Q: What chemical problem does this site on bS16, a protein of the bacterial small ribosomal subunit, pose?

A: It is a largely helical surface where methionines and other nonpolar side chains lie among charges of both signs. A binder has to cover the greasy parts without burying an unpaired charge.

Q: The target's sequence is: MSVKLRLTRMGNKKRSFFRIVATNTASRRDGRPLEFLGYYNPQVSPADIKIDTDKVQKWMDLGAEMSDTVRSLMKQYAKKADA

The starting antibody Fv is: VH: EVQLQQSGPELVKPGASVKMSCKASGYTFTYFDMHWVKQKPGQGLEWIGFIDPYKGSTKYNEKFKGKATLTSDKSSSTAYMELSSLTSKDSAVYYCARASIFSPTLGYWGQGTTLTVSS VL: DVLMTQTPLSLPVSLGDQASISCRSSQSLPNSNPFRGVEWYLQKPGQSPKLLIYKASNRASGVPDRFSGSGSGTDFTLKISRVEAEDLGVYYCFQDLQTPYTFGGGTKLEIK

The two are predicted to dock like this:
């Protein structure tokens, strides 16, 4: 089983809000996620990002892949803590 | 299973340079920073710096700037450290260690590379 | 640079005793960063260091619950509730809040 961390859109085009989820790679966006990992709200400035880092680390230790967008969010979130 | 396999021991003369390697397996190499740590015989641990293998960017302990150069090769999943202008003070065991995504928490360590600098 | 001062340098114990190791930082290490904090590593003879505790009090995967970490500001403590033979070795604290990241000088846990 291959796992990927990705965003799923919540809300609509005008007010996008995203969940960060672990999914089976074979699943499409409407498949049930394996686990909720956090959210990304780009509608505020600066963007509101919340991540359950222990859950993310667990999946990454199991060999999960990340979408490019999730990789970018993880780096942004880690740097936010330095400010 | 995450593994970090370091290159074998080195015996070198003062003034030379050495390049040691740390080959990663069991995870996606570009997702995690790789750190390097020095341990002199019978002494404590000293942080050298890290490389982000996705961007190739580095951060060094100021004490090691000009001494250590960190590089990586994405295609072979290998991080490298070159030490230049070697003296007896550089004799130590050198470790690579993988950070977590969110912090310099060093959860996985290589077995160490022993460097001996002798006249 | 943040200096991490460990005490004691050597800690002789009997098996089954409680052990307590102190680490003091030269600057306050605020817990405003939710991902970082003082860490503890054990290095057994002939082995690489192994992570025990991160973010001051979180046990790493596979670490027995007899290990606990605590502290904030400048004072951090690692406790071992019942020392076993496999716990012997050198313990290092580590701060990851400011570069250069720094280790304490080490505490050798050994049998009396």
């Amino acid at each position: 089983m291959s796992v990927k961390l990705r965003l799923t859109r919540m809300g609509n085009k005008k007010r996008s809000f995203f969940r960060i989820v672990a999914t089976n790679t074979a699943s499409r966006r409407d498949g049930r996620p394996l686990e909720f990992l956090g959210y990304y709200n780009p509608q505020v400035s600066p963007a509101d990002i919340k991540i359950d880092t222990d859950k993310v680390q667990k999946w990454m230790d199991l060999g999960a892949e990340m979408s490019d967008t999730v990789r970018s969010l993880m780096k942004q979130y880690a740097k936010k803590a330095d400010a | 299973e995450v593994q970090l396999q370091q290159s074998g021991p080195e015996l070198v003369k003062p003034g030379a340079s050495v390049k040691m390697s740390c080959k990663a397996s069991g995870y996606t190499f570009t997702y995690f920073d790789m750190h390097w740590v020095k341990q002199k015989p019978g002494q404590g641990l000293e942080w050298i710096g890290f490389i982000d293998p996705y961007k190739g960017s580095t951060k060094y302990n100021e004490k090691f700037k000009g001494k250590a150069t960190l590089t990586s090769d994405k295609s072979s999943s290998t991080a490298y450290m070159e030490l230049s202008s070697l003296t007896s003070k550089d004799s130590a065991v050198y470790y690579c260690a993988r950070a977590s995504i969110f912090s310099p928490t060093l959860g996985y360590w290589g077995q160490g590379t022993t460097l001996t600098v002798s006249s | 640079d943040v200096l991490m001062t460990q005490t004691p340098l050597s800690l002789p114990v009997s098996l089954g005793d409680q052990a307590s190791i102190s680490c003091r930082s030269s600057q306050s290490l605020p817990n405003s960063n939710p991902f970082r904090g003082v860490e503890w590593y054990l290095q057994k003879p002939g082995q690489s260091p192994k992570l025990l505790i991160y973010k001051a009090s979180n046990r790493a995967s596979g670490v027995p619950d007899r290990f606990s970490g605590s502290g904030s500001g400048t004072d951090f403590t690692l406790k071992i509730s019942r020392v076993e033979a496999e716990d012997l070795g050198v313990y290092y604290c580590f701060q990851d809040l400011q570069t250069p990241y720094t280790f304490g000088g080490g505490t050798k846990l050994e049998i009396k």

How should I read the results?

A: Every structure and every shift in binding here is a prediction, not a measurement. H: and L: mark the binder's heavy and light chains, each numbered sequentially, and unprefixed residues are the target's. Each step modifies the parent, the best design so far.

Q: What's the verdict on lysine in place of H:Ile101 and tryptophan in place of L:Phe35?

A: Unfavorable: weaker predicted binding, with no reliable placement on the target. H:Ile101, in CDR-H3, lies against Met60 and Met74, a poor setting for a charge. L:Phe35, in CDR-L1, meets Thr53, Tyr77 and Ala81, where tryptophan may be too bulky. Either could be responsible.

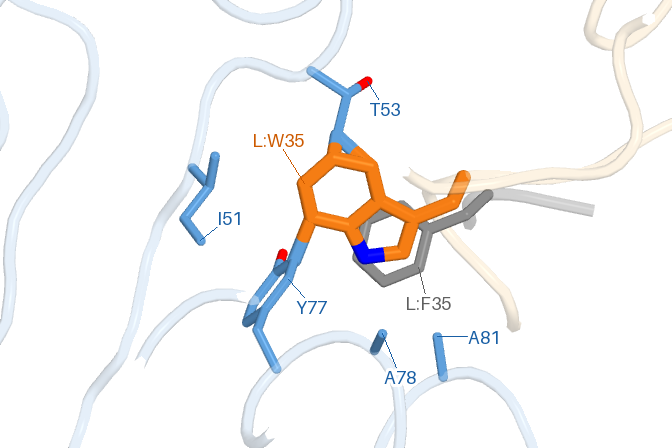
Tryptophan in place of L:Phe35 near Thr53, Tyr77 and Ala81, with the old side chain gray, the new orange and target residues blue. In every panel, a dashed line is a polar contact in that particular model; a bond that most other predictions lack is treated as absent in the text.

Q: Against the parent, do lysine in place of H:Arg98 and leucine in place of H:Ile101 improve binding?

A: Yes, predicted binding improves, and this becomes the parent. Leucine keeps Met74 and trades Met60 for Met66, while L:Asn33 gains a hydrogen bond to Asp82 and L:Pro34 reaches Ala81. These gains may outweigh losing both the H:Arg98 salt bridge to Asp61 and the backbone hydrogen bond from position 101 to Gln57.

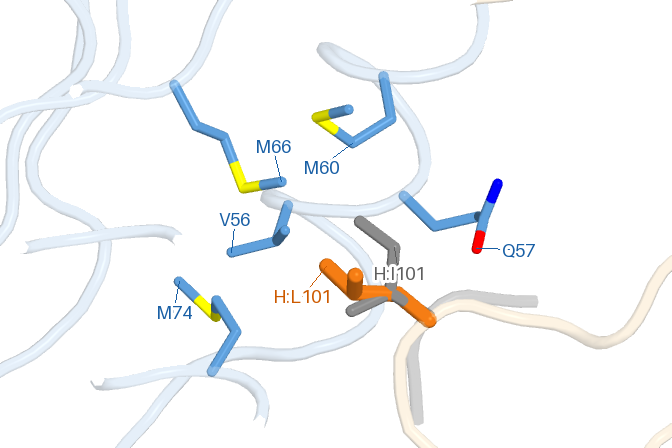
Leucine in place of H:Ile101, with Met60, Met66 and Met74.

Q: After arginine in place of H:Lys98 and histidine in place of H:Ser100, how well does it bind?

A: Probably better than before, by the prediction, so both carry forward. Arginine restores the Asp61 salt bridge, and histidine rests against Gln57, which serine only grazes. H:Leu101 gains the backbone bond to Gln57 but leaves Met66, and H:Asp52 loses Lys75. The two replacements' shares cannot be separated.

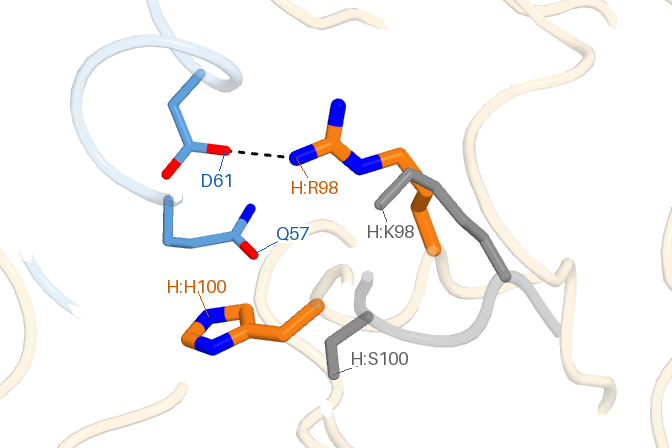
Arginine in place of H:Lys98 and histidine in place of H:Ser100, with Asp61 and Gln57.

Q: What's the verdict on arginine in place of H:Tyr31, threonine in place of H:Ser57, valine in place of H:His100 and glycine in place of L:Arg36?

A: Unfavorable: much weaker predicted binding, and no dependable model of the complex. In the parent, H:Tyr31 of CDR-H1 covers Met60, Glu65, Met66 and Arg71, hydrogen bonding to Glu65 and the Met66 backbone. That ring goes, as do the histidine against Gln57 and the L:Arg36 partner of Asp82, so no single cause stands out.

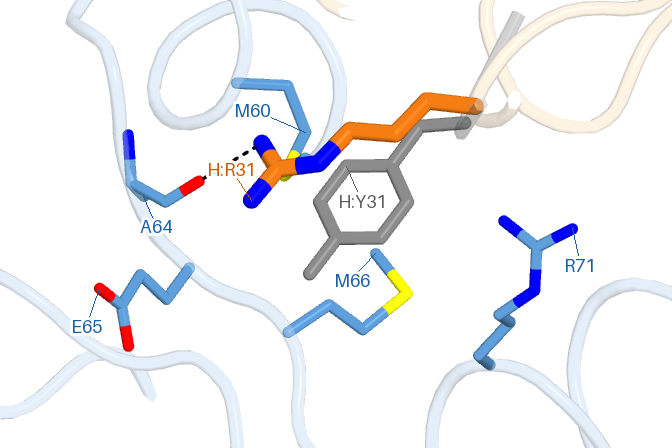
Arginine in place of H:Tyr31, with Met60, Glu65, Met66 and Arg71.

Q: Is binding improved by phenylalanine in place of H:Tyr54, valine in place of H:His100, histidine in place of H:Leu101 and aspartate in place of L:Tyr54?

A: No, predicted binding declines sharply, leaving the geometry uncertain. Histidine brings polarity to the Met74 contact, and aspartate could repel the target's Asp54, to which L:Tyr54 hydrogen bonds. The contacts of H:Tyr54 with Arg71 and H:His100 with Gln57 are also at stake.

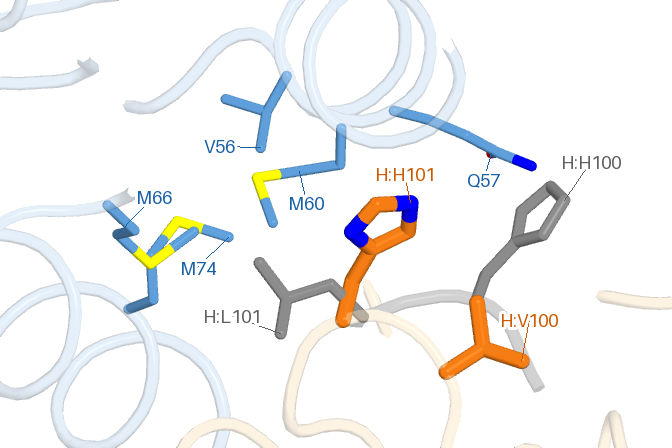
Histidine in place of H:Leu101 and valine in place of H:His100, with Gln57 and Met74.

Q: How does it bind after asparagine in place of H:Arg98 and tyrosine in place of L:Asn33?

A: Probably far less well, and the prediction settles on no clear arrangement. Asparagine cannot form the Asp61 salt bridge, though the earlier lysine design manages without it. Tyrosine may not fit where the small L:Asn33 hydrogen bonds to the Ala81 backbone.

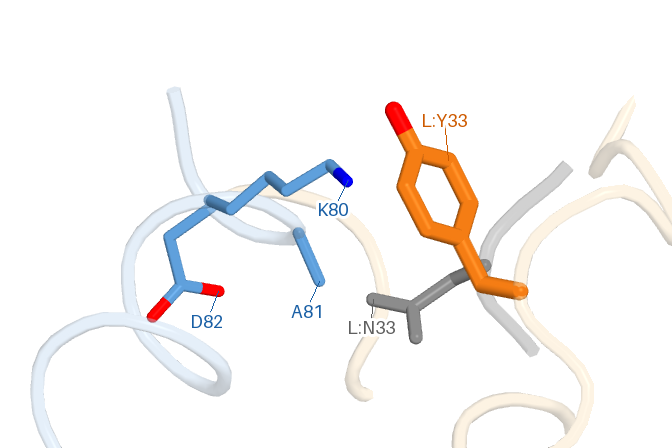
Tyrosine in place of L:Asn33, with Lys80, Ala81 and Asp82.

Q: What's the verdict on phenylalanine in place of both H:His100 and H:Leu101?

A: Indifferent: no real predicted change, so the parent stays. H:Phe100 still meets Gln57, and H:Phe101 spreads beyond Met74 to Met60, Met66 and Lys75. Neighboring H:Phe102 loses Tyr77, however, which may cancel the gain.

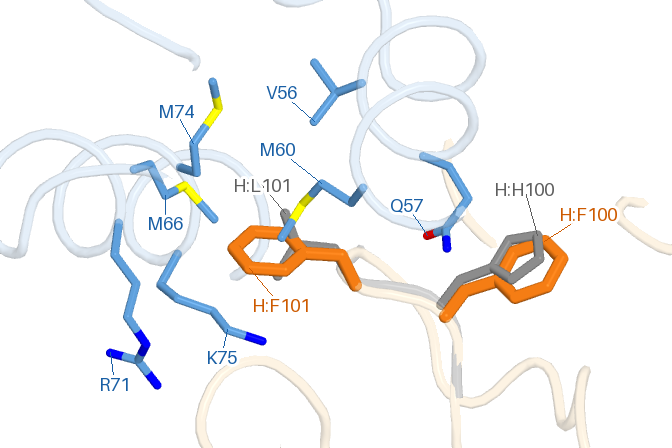
Phenylalanine in place of H:His100 and H:Leu101, with Gln57, Met60, Met66 and Met74.

Q: Do just arginine in place of H:Tyr31 and valine in place of H:His100 improve on the parent?

A: No, predicted binding falls steeply, with no trustworthy complex. This pair suffices without the earlier changes at H:Ser57 and L:Arg36. Arginine may be a poor substitute for a ring lying on methionines beside positive Arg71, but valine appears only in steps that fare this badly and could contribute too.

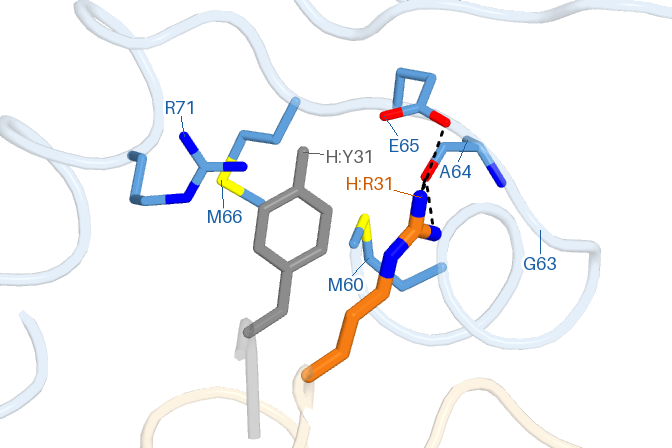
Arginine in place of H:Tyr31, with Met60, Glu65, Met66 and Arg71.

Q: After asparagine in place of H:Thr28 and leucine in place of H:Phe32, how well does it bind?

A: Probably far better, as modelled, and this is the new parent. Asparagine keeps threonine's hydrogen bond to Glu65, while leucine gives up phenylalanine's contact with Met60. The contacts do not explain the gain from these CDR-H1 replacements.

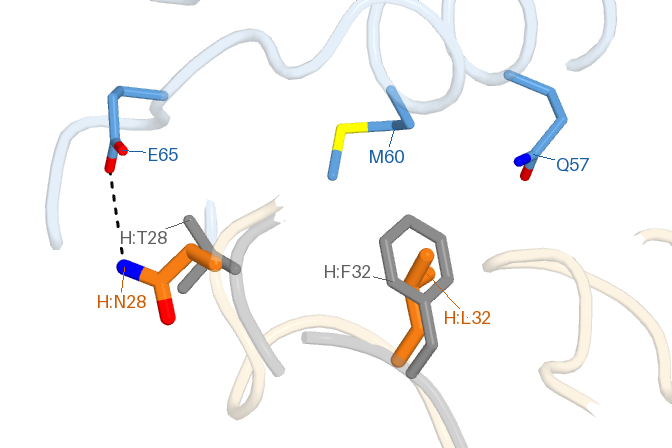
Asparagine in place of H:Thr28 and leucine in place of H:Phe32, with Met60 and Glu65.

Q: What's the verdict on threonine in place of H:Asn28, aspartate in place of H:Lys55, threonine in place of H:Gly107 and valine in place of L:Leu97?

A: Unfavorable: much weaker predicted binding. Threonine 28 still bonds to Glu65, aspartate removes a positive charge near Lys79, and the other two have no stable target contact. Nothing there accounts for the drop.

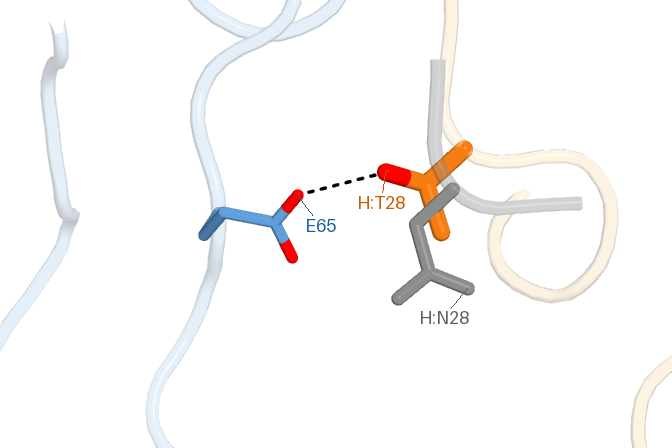
Threonine in place of H:Asn28, with Glu65.

Q: Compared with the parent, do alanine in place of H:Tyr31 and tryptophan in place of L:Tyr54 improve binding?

A: No, predicted binding declines. Alanine only brushes Met60 and Met66 and makes none of tyrosine's hydrogen bonds. Tryptophan loses the bond to Asp54, and L:Lys55 loses its salt bridge there. New CDR-H2 links to Arg71 and Asp68 apparently fail to compensate.

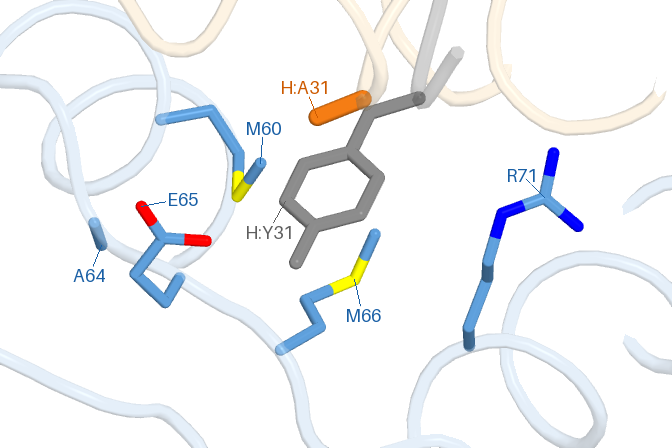
Alanine in place of H:Tyr31, with Met60, Glu65, Met66 and Arg71.

Q: How does it bind after phenylalanine in place of H:Leu101 and tyrosine in place of H:Phe102?

A: Probably about as well as before, in the model, and neither is kept. H:Phe101 adds Met60. Tyrosine retains Thr53, Met74, Tyr77 and Ala78 and bonds to the Met74 backbone, but leaves Val56, while L:Arg36 loses Asp82. Gains and losses seem to balance.

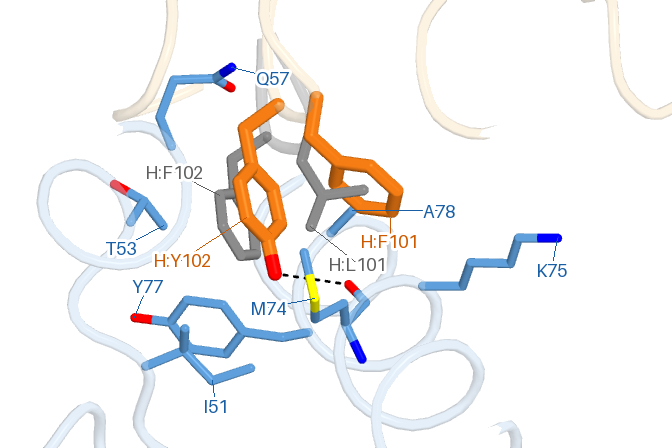
Tyrosine in place of H:Phe102 and phenylalanine in place of H:Leu101, with Thr53, Met74 and Tyr77.

Q: What's the verdict on serine in place of both H:Asp52 and H:Phe102?

A: Unfavorable: far weaker predicted binding. H:Phe102 sits among Thr53, Val56, Met74, Tyr77 and Ala78, a mostly nonpolar patch that serine scarcely reaches. H:Asp52 has no lasting contact in this parent, so the missing ring is the likelier cause.

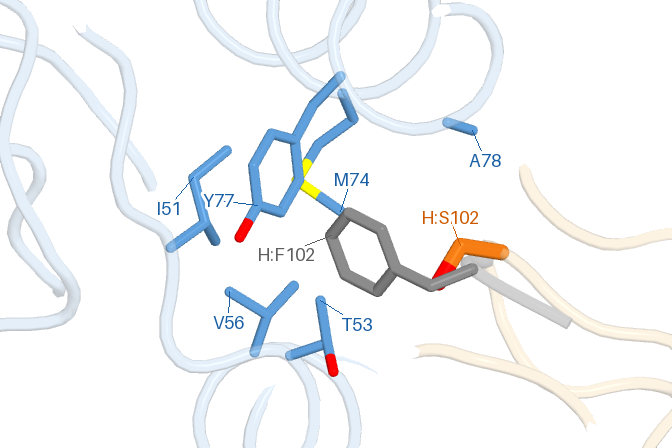
Serine in place of H:Phe102, with Thr53, Val56, Met74, Tyr77 and Ala78.

Q: Is binding improved by isoleucine in place of H:Thr30, glycine in place of H:Pro104, and threonine in place of both H:Ser103 and H:Gly107?

A: Yes, predicted binding improves, and all four carry forward. None holds a steady target contact, so they may act through loop shape. H:Tyr27 now meets Asp61, H:Asp52 pairs with Arg71, H:Tyr54 bonds to Asp68, and H:Lys55 is no longer close to Lys79. H:Asn28 and H:Tyr31 lose their hydrogen bonds to Glu65.

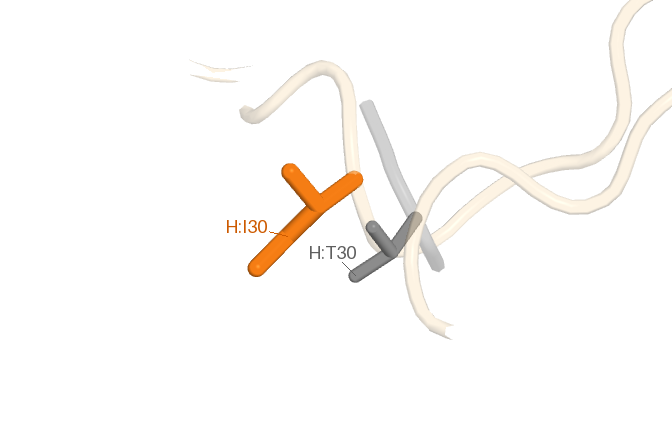
Isoleucine in place of H:Thr30, with no target residue near enough to draw.

Q: After serine in place of H:Phe102 and phenylalanine in place of L:Tyr101, how well does it bind?

A: Probably far less well, the prediction says. Serine hydrogen bonds to Lys75 but abandons the nonpolar patch, while L:101 has no consistent target contact either way. A second large loss sharing H:Ser102 strengthens the inference that the ring matters.

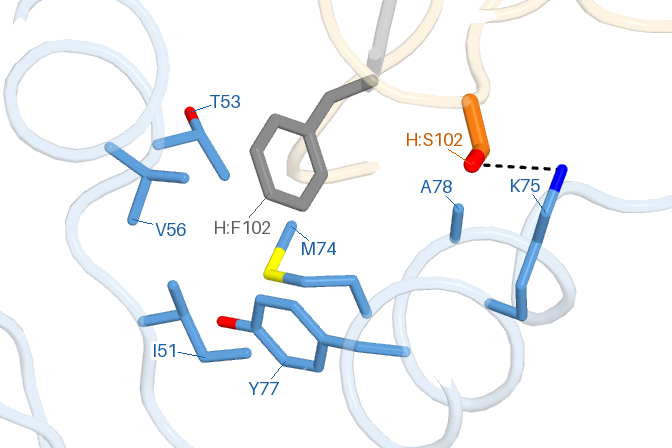
Serine in place of H:Phe102, with Val56, Met74, Lys75 and Tyr77.

Q: What's the verdict on asparagine in place of H:Tyr54 and valine in place of L:Phe35?

A: Unfavorable: weaker predicted binding. Asparagine still touches Arg71 but loses the Asp68 hydrogen bond, and valine keeps Thr53 but not Tyr77 or Ala78. The salt bridges from H:Asp33 to Lys75 and H:Asp52 to Arg71 also go, though L:Arg36 regains Asp82. Both side chains may be too short.

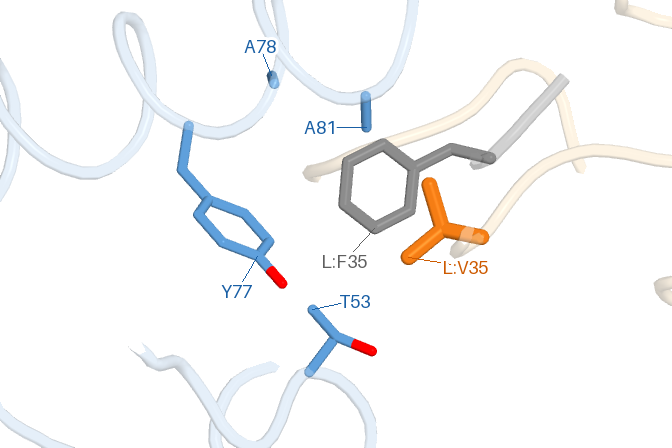
Valine in place of L:Phe35, with Thr53, Tyr77 and Ala78.

Q: On the current parent, does phenylalanine in place of both H:His100 and H:Leu101 improve binding?

A: No, predicted binding declines, although this pair is neutral on an earlier parent. H:Phe101 now spreads over Ile51, Thr53, Val56, Tyr77 and Ala78, while H:Phe102 leaves Thr53 and Val56 for Met66 and Lys75. The rings seem to compete for one patch.

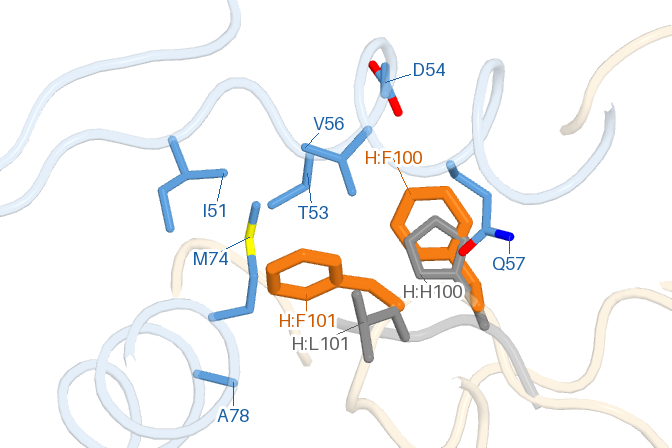
Phenylalanine in place of H:His100 and H:Leu101, with Ile51, Thr53, Val56 and Gln57.

Q: Which design is best overall?

A: The one carrying H:Asn28, H:Ile30, H:Leu32, H:His100, H:Leu101, H:Thr103, H:Gly104 and H:Thr107, with the light chain unchanged. It is predicted to bind far better than the start, through a confidently modelled interface.

Its sequence is: VH: EVQLQQSGPELVKPGASVKMSCKASGYNFIYLDMHWVKQKPGQGLEWIGFIDPYKGSTKYNEKFKGKATLTSDKSSSTAYMELSSLTSKDSAVYYCARAHLFTGTLTYWGQGTTLTVSS VL: DVLMTQTPLSLPVSLGDQASISCRSSQSLPNSNPFRGVEWYLQKPGQSPKLLIYKASNRASGVPDRFSGSGSGTDFTLKISRVEAEDLGVYYCFQDLQTPYTFGGGTKLEIK

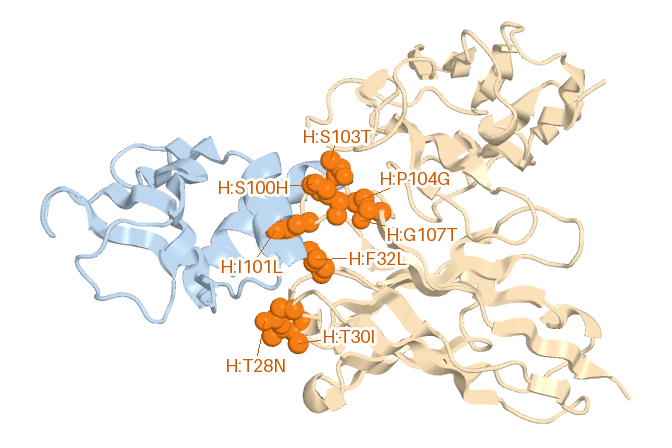
The final complex, target pale blue and binder pale orange, with side chains that differ from the start as orange spheres.

Q: What does this target want from a binder?

A: The predictions favor aromatic rings at H:102, on the patch around Met74 and Tyr77, at H:31, across Met60, Met66 and Arg71, and at L:35, against Thr53, Tyr77 and Ala78. Between them, they favor a moderate nonpolar side chain such as leucine at H:101 and histidine at H:100 beside Gln57.

Around that core, the best model pairs H:Arg98 with Asp61, H:Asp33 with Lys75 and H:Asp52 with Arg71, and hydrogen bonds H:Tyr54 to Asp68 and L:Asn33 to the Ala81 backbone. It also has H:Asn28 with H:Leu32, a pair favored for reasons the contacts leave unclear.

The predictions argue against shrinking the central rings, putting charge or polarity at H:101, and crowding CDR-H3 with more phenylalanines. Since replacements always come in groups, these preferences for single positions remain inferences.